# Reviewing an antibody Fv against a bacterial nuclear transport factor 2 family protein

Target sequence: MTTKEIVDKYFECVNKGDWDGWLELFDDKVVMDEQMLGHIEGRKDLAKGIEGLRSNKDFHNYPQEIVIEGERAVVICHLTTPFHNNKIDIRVANFYKIKNGKIVYFANFHDTAPFKG

Starting Fv: VH: DVQLQESGPSLVKPSQTLSLTCSVTGDSFTGIFSSWIRKFPGNRLEYMGYVMRTGITNYNPSLKSRISITRDTSKNQYYLDLNSVTTEDTATYYCANGLPDYWGQGTLVTVSA VL: DIVLTQSPATLSVTPGNSVSLSCRASQSVNNQLHWYQQKSHESPRLLIKFATKLDSGIPSRFSGSGSGTDFTLSINSVETEDFGMYFCQQNNNLPFTFGGGTKLEIK

Computed backbone of the complex, before any changes:
Amino acid sequence: MTTKEIVDKYFECVNKGDWDGWLELFDDKVVMDEQMLGHIEGRKDLAKGIEGLRSNKDFHNYPQEIVIEGERAVVICHLTTPFHNNKIDIRVANFYKIKNGKIVYFANFHDTAPFKG
Amino acid sequence: DVQLQESGPSLVKPSQTLSLTCSVTGDSFTGIFSSWIRKFPGNRLEYMGYVMRTGITNYNPSLKSRISITRDTSKNQYYLDLNSVTTEDTATYYCANGLPDYWGQGTLVTVSA
Amino acid sequence: DIVLTQSPATLSVTPGNSVSLSCRASQSVNNQLHWYQQKSHESPRLLIKFATKLDSGIPSRFSGSGSGTDFTLSINSVETEDFGMYFCQQNNNLPFTFGGGTKLEIK
Repeated sequence: MTTKEIVDKYFECVNKGDWDGWLELFDDKVVMDEQMLGHIEGRKDLAKGIEGLRSNKDFHNYPQEIVIEGERAVVICHLTTPFHNNKIDIRVANFYKIKNGKIVYFANFHDTAPFKG
Repeated sequence: DVQLQESGPSLVKPSQTLSLTCSVTGDSFTGIFSSWIRKFPGNRLEYMGYVMRTGITNYNPSLKSRISITRDTSKNQYYLDLNSVTTEDTATYYCANGLPDYWGQGTLVTVSA
Repeated sequence: DIVLTQSPATLSVTPGNSVSLSCRASQSVNNQLHWYQQKSHESPRLLIKFATKLDSGIPSRFSGSGSGTDFTLSINSVETEDFGMYFCQQNNNLPFTFGGGTKLEIK
């Protein structure tokens, strides 16, 4: 899969709630710097980190701008989700490094103030 | 797997700050919430609040501004500070991780003059 | 705050019989309802998560059902190790809350 195809599949899986398909996009030794979950090493720990999302049918993240250079991508996207008593509606920047058709590094960047009680 | 252990004083005087430590060992990633929960005499459980691995906190409004939950990732520890305690804060305090999936063994803290 | 009302408060049962424990939420908590067991002098133990999902290592005689406001924990063929307190907990809304508990005791 090309970098563009992986990024497109990433958002398709998120928005369909297909978390098993989403996890398959990642290398077994993926490193993730997720702004809510922190530093994660390995697909196993990533699967633990997203367990709560499997029950969240209102978690949506829509790409708005995609910038690709080789095996790297930045996506500006629009995230909407319930979070406890709040309805989250924010812009997110996702950064991807792809190698051998898998995501080997991911980080996201967004405002965390809406997630505080 | 993950093991959690509370430590701190078993007796605190009214108006003081109750400070507890949770030490976490084993698998470091078993959920995104590091929380404190207390059980009052009479079996009532109260969720006090959590801190996330990133430092984001959410507290039970019933504790108003008395509560602070903080963490030290280098020590694999997180902490409870509860200010201005009264005898009504006498409870067994648990640290917990995840939903919570994992609970410490609990520590009884008595607030008494 | 979302109030979780558990009933009955005490349930007496002969081992081998089946029981059901109720948890009713004051407003919808979707599937964000979890069940815990707490035996005397022990910490709570997660049994059921997300209303219906059995936690790893929990015997299959435990099951959960319901969504929204009405939830049930079922124990098929109660064993002697099952006696103790049972609590439901919601994490749909802050503050997260627990039910008042059901005591399961030997008849």

The site spanned a loop and strand from Gln35 to Glu41, a helix face from Asp45 to Ser55, the Phe83 to Asn85 segment, and the C-terminal stretch from Thr112 to Gly117. Binder residues are marked HC (heavy chain) or LC (light chain), and unmarked residues belong to the target. Numbering runs sequentially along each chain rather than following an antibody scheme.

All structures and binding effects here were computed, and none was measured in a laboratory. Each variant was built on the working design, the best so far, and its mutations were kept only where stated.

## 1. LC K49E

The framework residue LC Lys49 formed a salt bridge with Glu51. With K49E, the binder was predicted to grip the target far more loosely than the starting design. No reliable pose emerged. The reversal probably turned attraction into repulsion, with HC Asp101 already near the same glutamate.

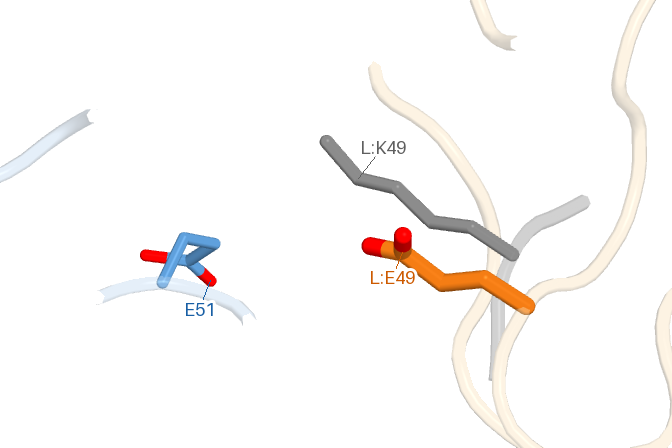
LC K49E beside Glu51, with the old side chain gray, the new one orange and target residues blue. Each close-up shows one of several predicted models, with close polar atoms joined by dashes; only those that persist from model to model count as bonds in the text.

## 2. HC F33Y + HC R53Q

HC Phe33 grazed His84, while HC Arg53 lay against Leu37 and hydrogen-bonded to the backbone of Leu37 and His39. The variant showed a gain in predicted affinity and became the working design.

HC Tyr33 hydrogen-bonded to His84, and HC Gln53 only brushed the strand. HC Phe29 reached Leu37 and HC Met52 reached Phe83, although HC Tyr50 and HC Asn58 lost hydrogen bonds. The added hydroxyl may have helped, but neither mutation was tested alone.

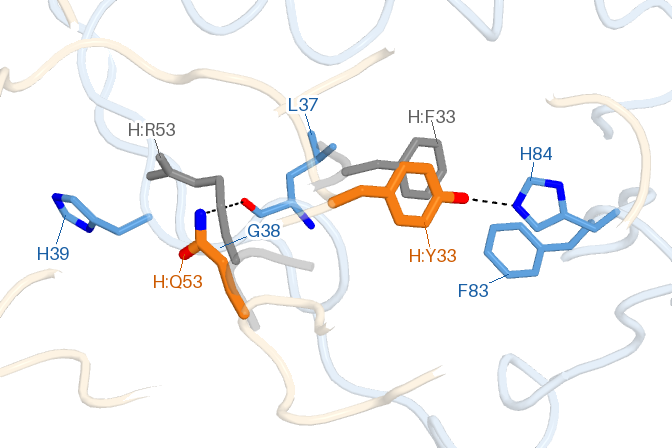
HC F33Y + HC R53Q with Leu37, Gly38, His39, Phe83 and His84.

## 3. LC L94P

LC Leu94, in CDR-L3, rested on His84 and made a backbone hydrogen bond to Asn85. Against the working design, L94P ranked far lower for predicted binding, and its placement was uncertain. Proline lacks a backbone NH and restricts loop shape, either of which could have broken that bond.

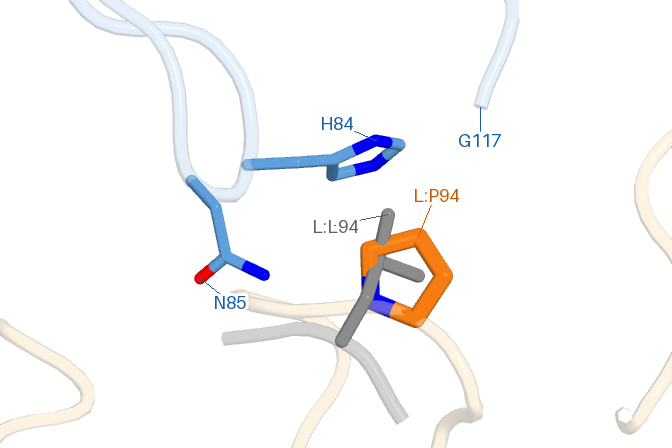
LC L94P with His84, Asn85 and Gly117.

## 4. HC T54P + LC N91D + LC F96L

HC Thr54 touched Met36, LC Asn91 hydrogen-bonded through its backbone to His84, and LC Phe96 lay against that histidine. Once these mutations were made, the modelled grip tightened, and all three were carried forward.

HC Pro54 contacted both Met36 and Thr112, LC Asp91 kept the backbone bond, and LC Leu96 only skimmed His84. HC Asp27 also regained a salt bridge with Lys48. Proline may have steadied CDR-H2 against a nonpolar surface, though its share of the gain was not isolated.

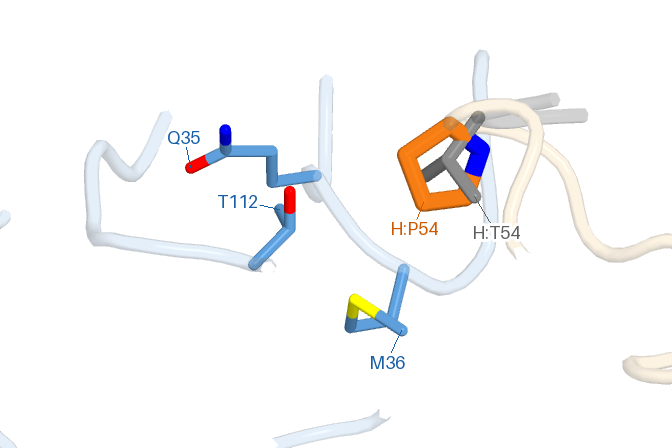
HC T54P with Gln35, Met36 and Thr112.

## 5. LC D91E + LC L94F

LC Asp91 and LC Leu94 made backbone hydrogen bonds to His84 and Asn85, respectively, and the leucine also leaned on His84. Predicted affinity was essentially unchanged, so the working design stayed.

The new residues preserved those contacts, although LC Asn92 lost its backbone bond to Asn85. Bonds made through the main chain plausibly left room for side-chain variation.

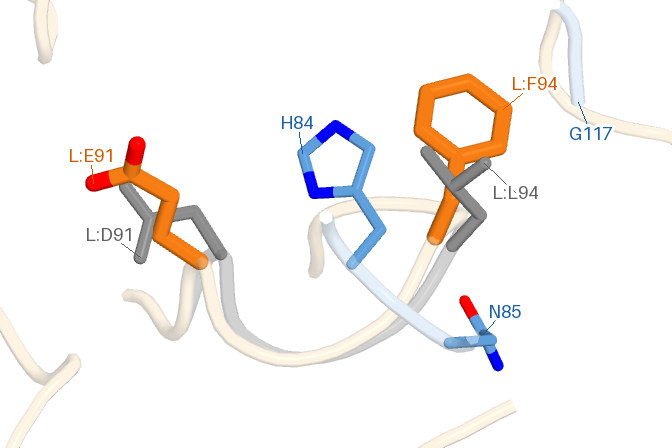
LC D91E + LC L94F with His84, Asn85 and Gly117.

## 6. HC F29T + HC Y50N + LC F50S

HC Phe29 nestled among Leu37, Ile40, Lys48 and Gly49. HC Tyr50 packed against and hydrogen-bonded to His84, and LC Phe50 covered Gly52 and Ser55. The variant ranked far below the working design for predicted binding, with no dependable pose. Replacing three rings with small polar groups probably removed too much packing, but the individual costs were unresolved.

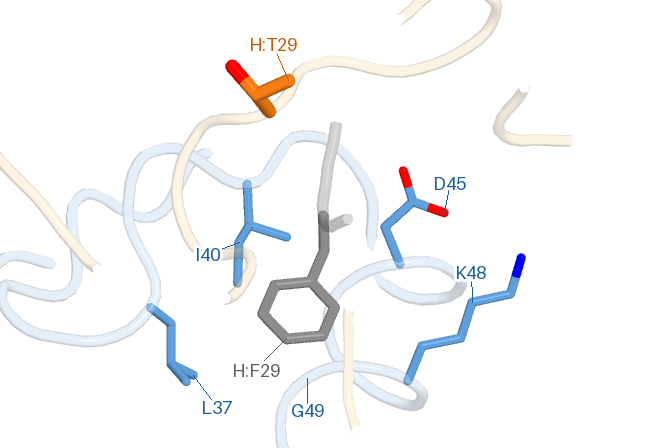
HC F29T, laid onto the earlier design's pose, with Leu37, Ile40, Asp45, Lys48 and Gly49.

## 7. HC I32L

HC Ile32 made only glancing contact with Met36 and Leu37. With I32L, the binder was expected to hold the target more tightly, and this became the working design.

The leucine's contact was equally faint. HC Gln53 settled against Met36, while HC Asp101 moved unfavorably close to Glu51. A subtle change in loop shape was possible, but the contacts did not clearly explain the gain.

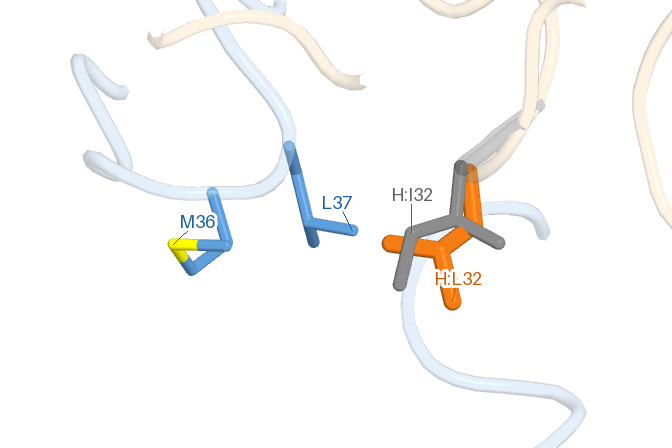
HC I32L with Met36 and Leu37.

## 8. HC F29G + HC Y33F + LC L94P

HC Phe29 filled the patch between strand and helix, HC Tyr33 contacted Phe83 and hydrogen-bonded to His84, and LC Leu94 engaged His84 and Asn85. The variant showed a large loss of predicted affinity and could not be placed reliably. L94P had been very costly alone, so the effects of losing the ring and the hydroxyl could not be separated.

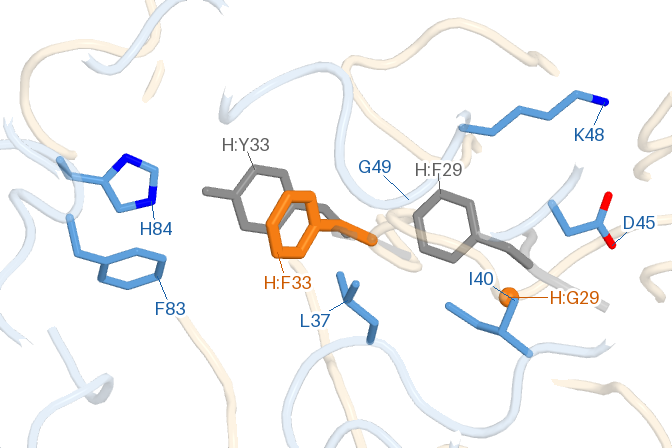
HC F29G + HC Y33F, laid onto the earlier design's pose, with Leu37, Ile40, Lys48, Phe83 and His84.

## 9. HC F29Q

HC Phe29 spanned Leu37, Ile40, Lys48 and Gly49. Compared with the working design, F29Q ranked far lower for predicted binding.

The glutamine merely grazed Leu37. HC Ser28 left Ile40, and HC Asp27 lost its salt bridge with Lys48. A flexible polar side chain apparently could not replace the ring that seated this part of CDR-H1.

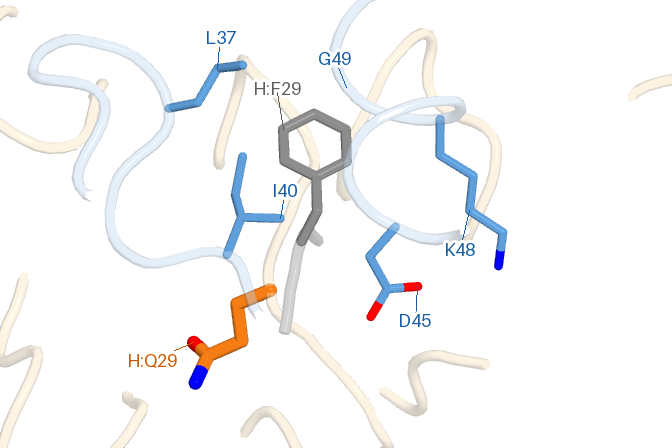
HC F29Q with Leu37, Ile40, Asp45, Lys48 and Gly49.

## 10. HC L32A + HC I56L

HC Leu32 brushed Met36 and Leu37, while HC Ile56 sat against Thr112, Phe115 and Lys116. With both mutations, the modelled grip was much looser.

HC Ala32 kept the faint contacts, but HC Leu56 no longer reached Phe115, and HC Gln53 left Leu37. Either reduced bulk in CDR-H1 or altered branching in CDR-H2 could have loosened the fit.

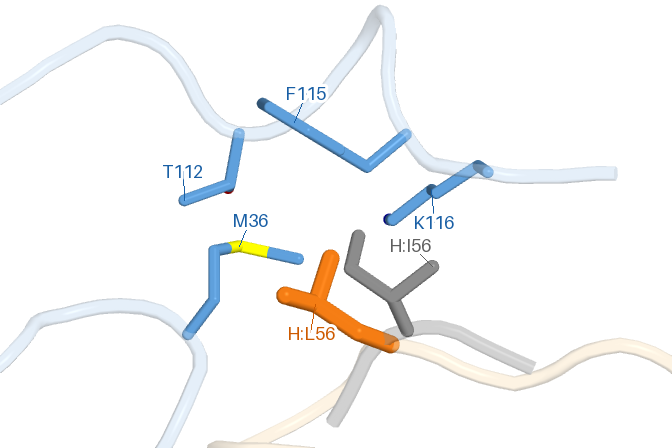
HC I56L with Met36, Thr112, Phe115 and Lys116.

## 11. HC P54Y

HC Pro54 lay against Met36 and Thr112. P54Y showed a loss of predicted affinity relative to the working design.

The tyrosine kept Thr112 but exchanged Met36 for Gln35. The compact proline probably fitted the methionine better, and may also have supported the loop's turn.

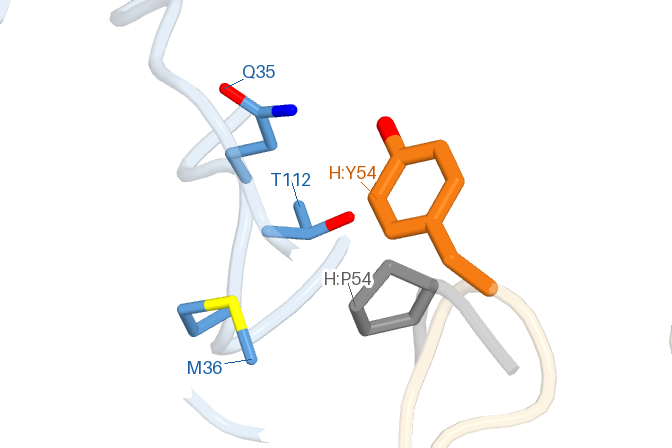
HC P54Y with Gln35, Met36 and Thr112.

## 12. HC S28N + HC P54Y + LC K49H

HC Ser28 contacted Ile40 and hydrogen-bonded to Asp45 and the Glu41 backbone. HC Pro54 touched Met36 and Thr112, and LC Lys49 paired with Glu51. The variant ranked far lower for predicted binding.

HC Asn28 lost the hydrogen bonds, HC Tyr54 touched only Gln35, and LC His49 met Glu51 without a salt bridge. HC Phe29 also left Leu37 and Ile40. These losses probably added to the cost of P54Y, despite a new salt bridge from HC Asp101 to Lys48.

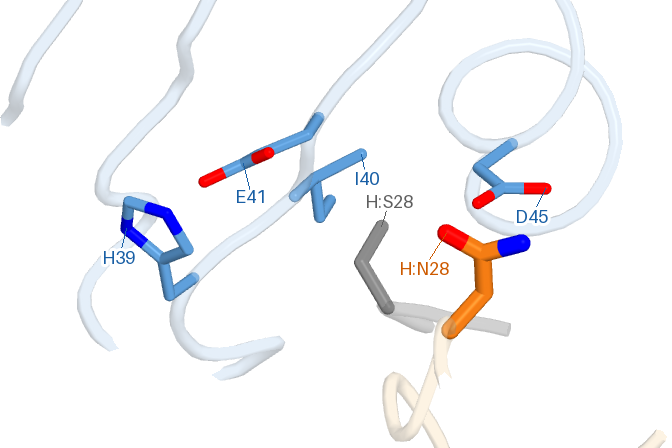
HC S28N with His39, Ile40, Glu41 and Asp45.

## 13. HC S28Y + LC N31S

HC Ser28 was tucked against Ile40, Glu41 and Asp45, whereas LC Asn31 scarcely reached Ser55. After these mutations, the binder was predicted to grip more loosely than the working design.

Neither new residue held a stable contact, and the HC Asp27 salt bridge disappeared. Tyrosine was probably too bulky for the serine's niche, though it was not tested alone.

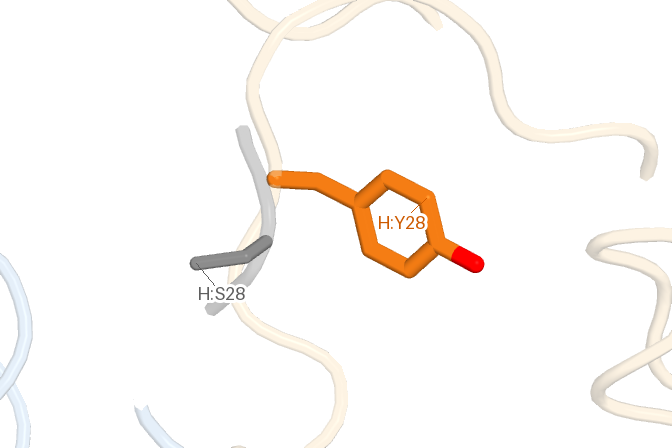
HC S28Y, with the old binder laid onto the new pose and no target residue close enough to draw.

## 14. HC D27E + HC F29Y + HC Y33Q

HC Asp27 paired with Lys48 while lying near Asp45, HC Phe29 bridged strand and helix, and HC Tyr33 engaged Phe83 and His84. The variant showed a steep fall in predicted affinity.

HC Glu27 lost the salt bridge but stayed near the like-charged Asp45. HC Tyr29 retained much of the packing but left Leu37, and HC Gln33 only brushed His84. HC Ser28 shed contacts too, suggesting damage spread across CDR-H1.

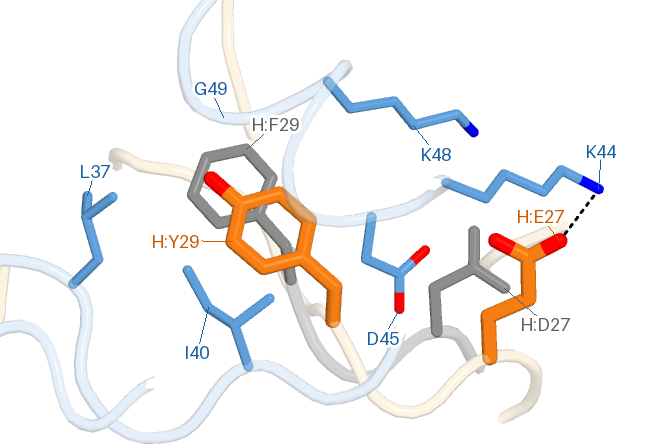
HC D27E + HC F29Y with Leu37, Ile40, Lys44, Asp45, Lys48 and Gly49.

## 15. HC F29N + LC L94I

HC Phe29 occupied the patch around Leu37 and Ile40, and LC Leu94 contacted His84 and Asn85. Against the working design, the variant ranked lower for predicted binding.

LC Ile94 preserved the leucine's contacts, but HC Asn29 made no lasting contact, and HC Asp27 and HC Ser28 lost polar bonds. The missing ring was the likelier cause, although the contacts did not explain why this loss was milder than with F29Q.

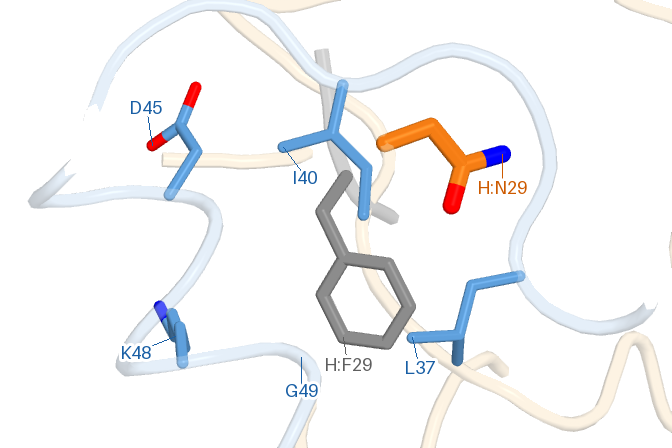
HC F29N with Leu37, Ile40, Asp45, Lys48 and Gly49.

## 16. HC Y50R + LC F50D + LC L96Y

HC Tyr50 packed against and hydrogen-bonded to His84, LC Phe50 covered Gly52 and Ser55, and LC Leu96 skimmed His84. With these mutations, the predicted grip was far looser, and no trustworthy pose was found. Charges replaced two packing rings, and the new aspartate may have been repelled by Glu51, but no single cause was established.

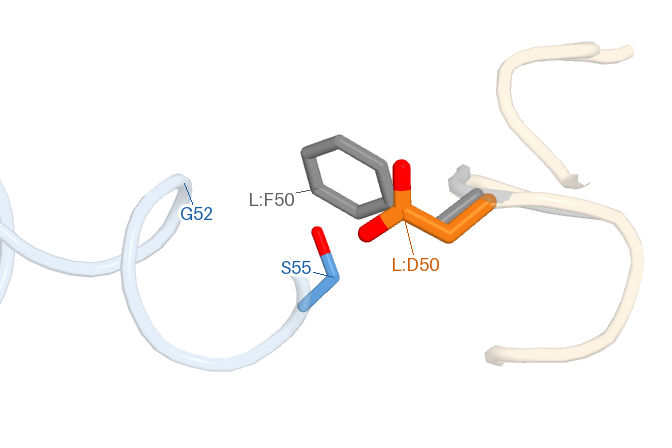
LC F50D, laid onto the earlier design's pose, with Gly52 and Ser55.

## The final design

Variant 7 was the best overall, with a confidently modelled interface and far better predicted binding than the start. It carried HC I32L + F33Y + R53Q + T54P and LC N91D + F96L.

Final Fv: VH: DVQLQESGPSLVKPSQTLSLTCSVTGDSFTGLYSSWIRKFPGNRLEYMGYVMQPGITNYNPSLKSRISITRDTSKNQYYLDLNSVTTEDTATYYCANGLPDYWGQGTLVTVSA VL: DIVLTQSPATLSVTPGNSVSLSCRASQSVNNQLHWYQQKSHESPRLLIKFATKLDSGIPSRFSGSGSGTDFTLSINSVETEDFGMYFCQQDNNLPLTFGGGTKLEIK

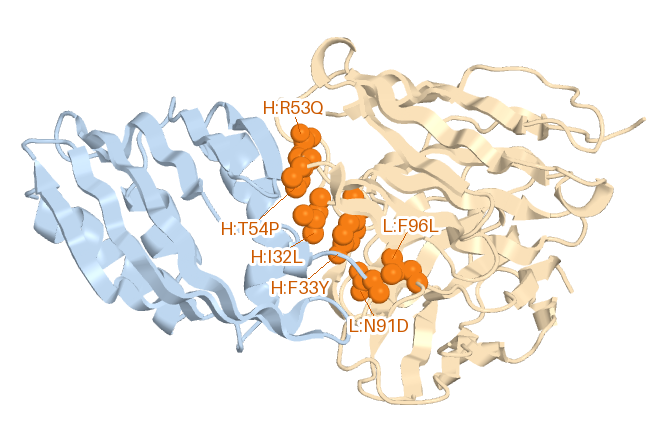
The whole final complex, with the target pale blue, the binder pale orange and side chains that differ from the start as orange spheres.

## What this target wants

At the junction of strand and helix, the predictions favored phenylalanine at HC 29, flanked by a small hydrogen-bonding serine at HC 28 and an aspartate at HC 27 for Lys48. Around Met36 and the C-terminal stretch, they favored compact nonpolar residues: HC Leu32, HC Pro54 and HC Ile56. Glu51 was best met by the positive charge of LC Lys49.

The best models engaged His84 with HC Tyr33 and HC Tyr50, covered Gly52 and Ser55 with LC Phe50, and bonded to His84 and Asn85 through the CDR-L3 backbone. LC 94 accepted leucine or, alongside LC D91E, phenylalanine.

Single mutations gave the clearest predicted warnings: avoid an acid at LC 49, proline at LC 94, glutamine at HC 29 and tyrosine at HC 54. Enlarging HC Ser28 or replacing the other interface rings with polar or charged residues also looked unfavorable, though that evidence came only from combined mutations.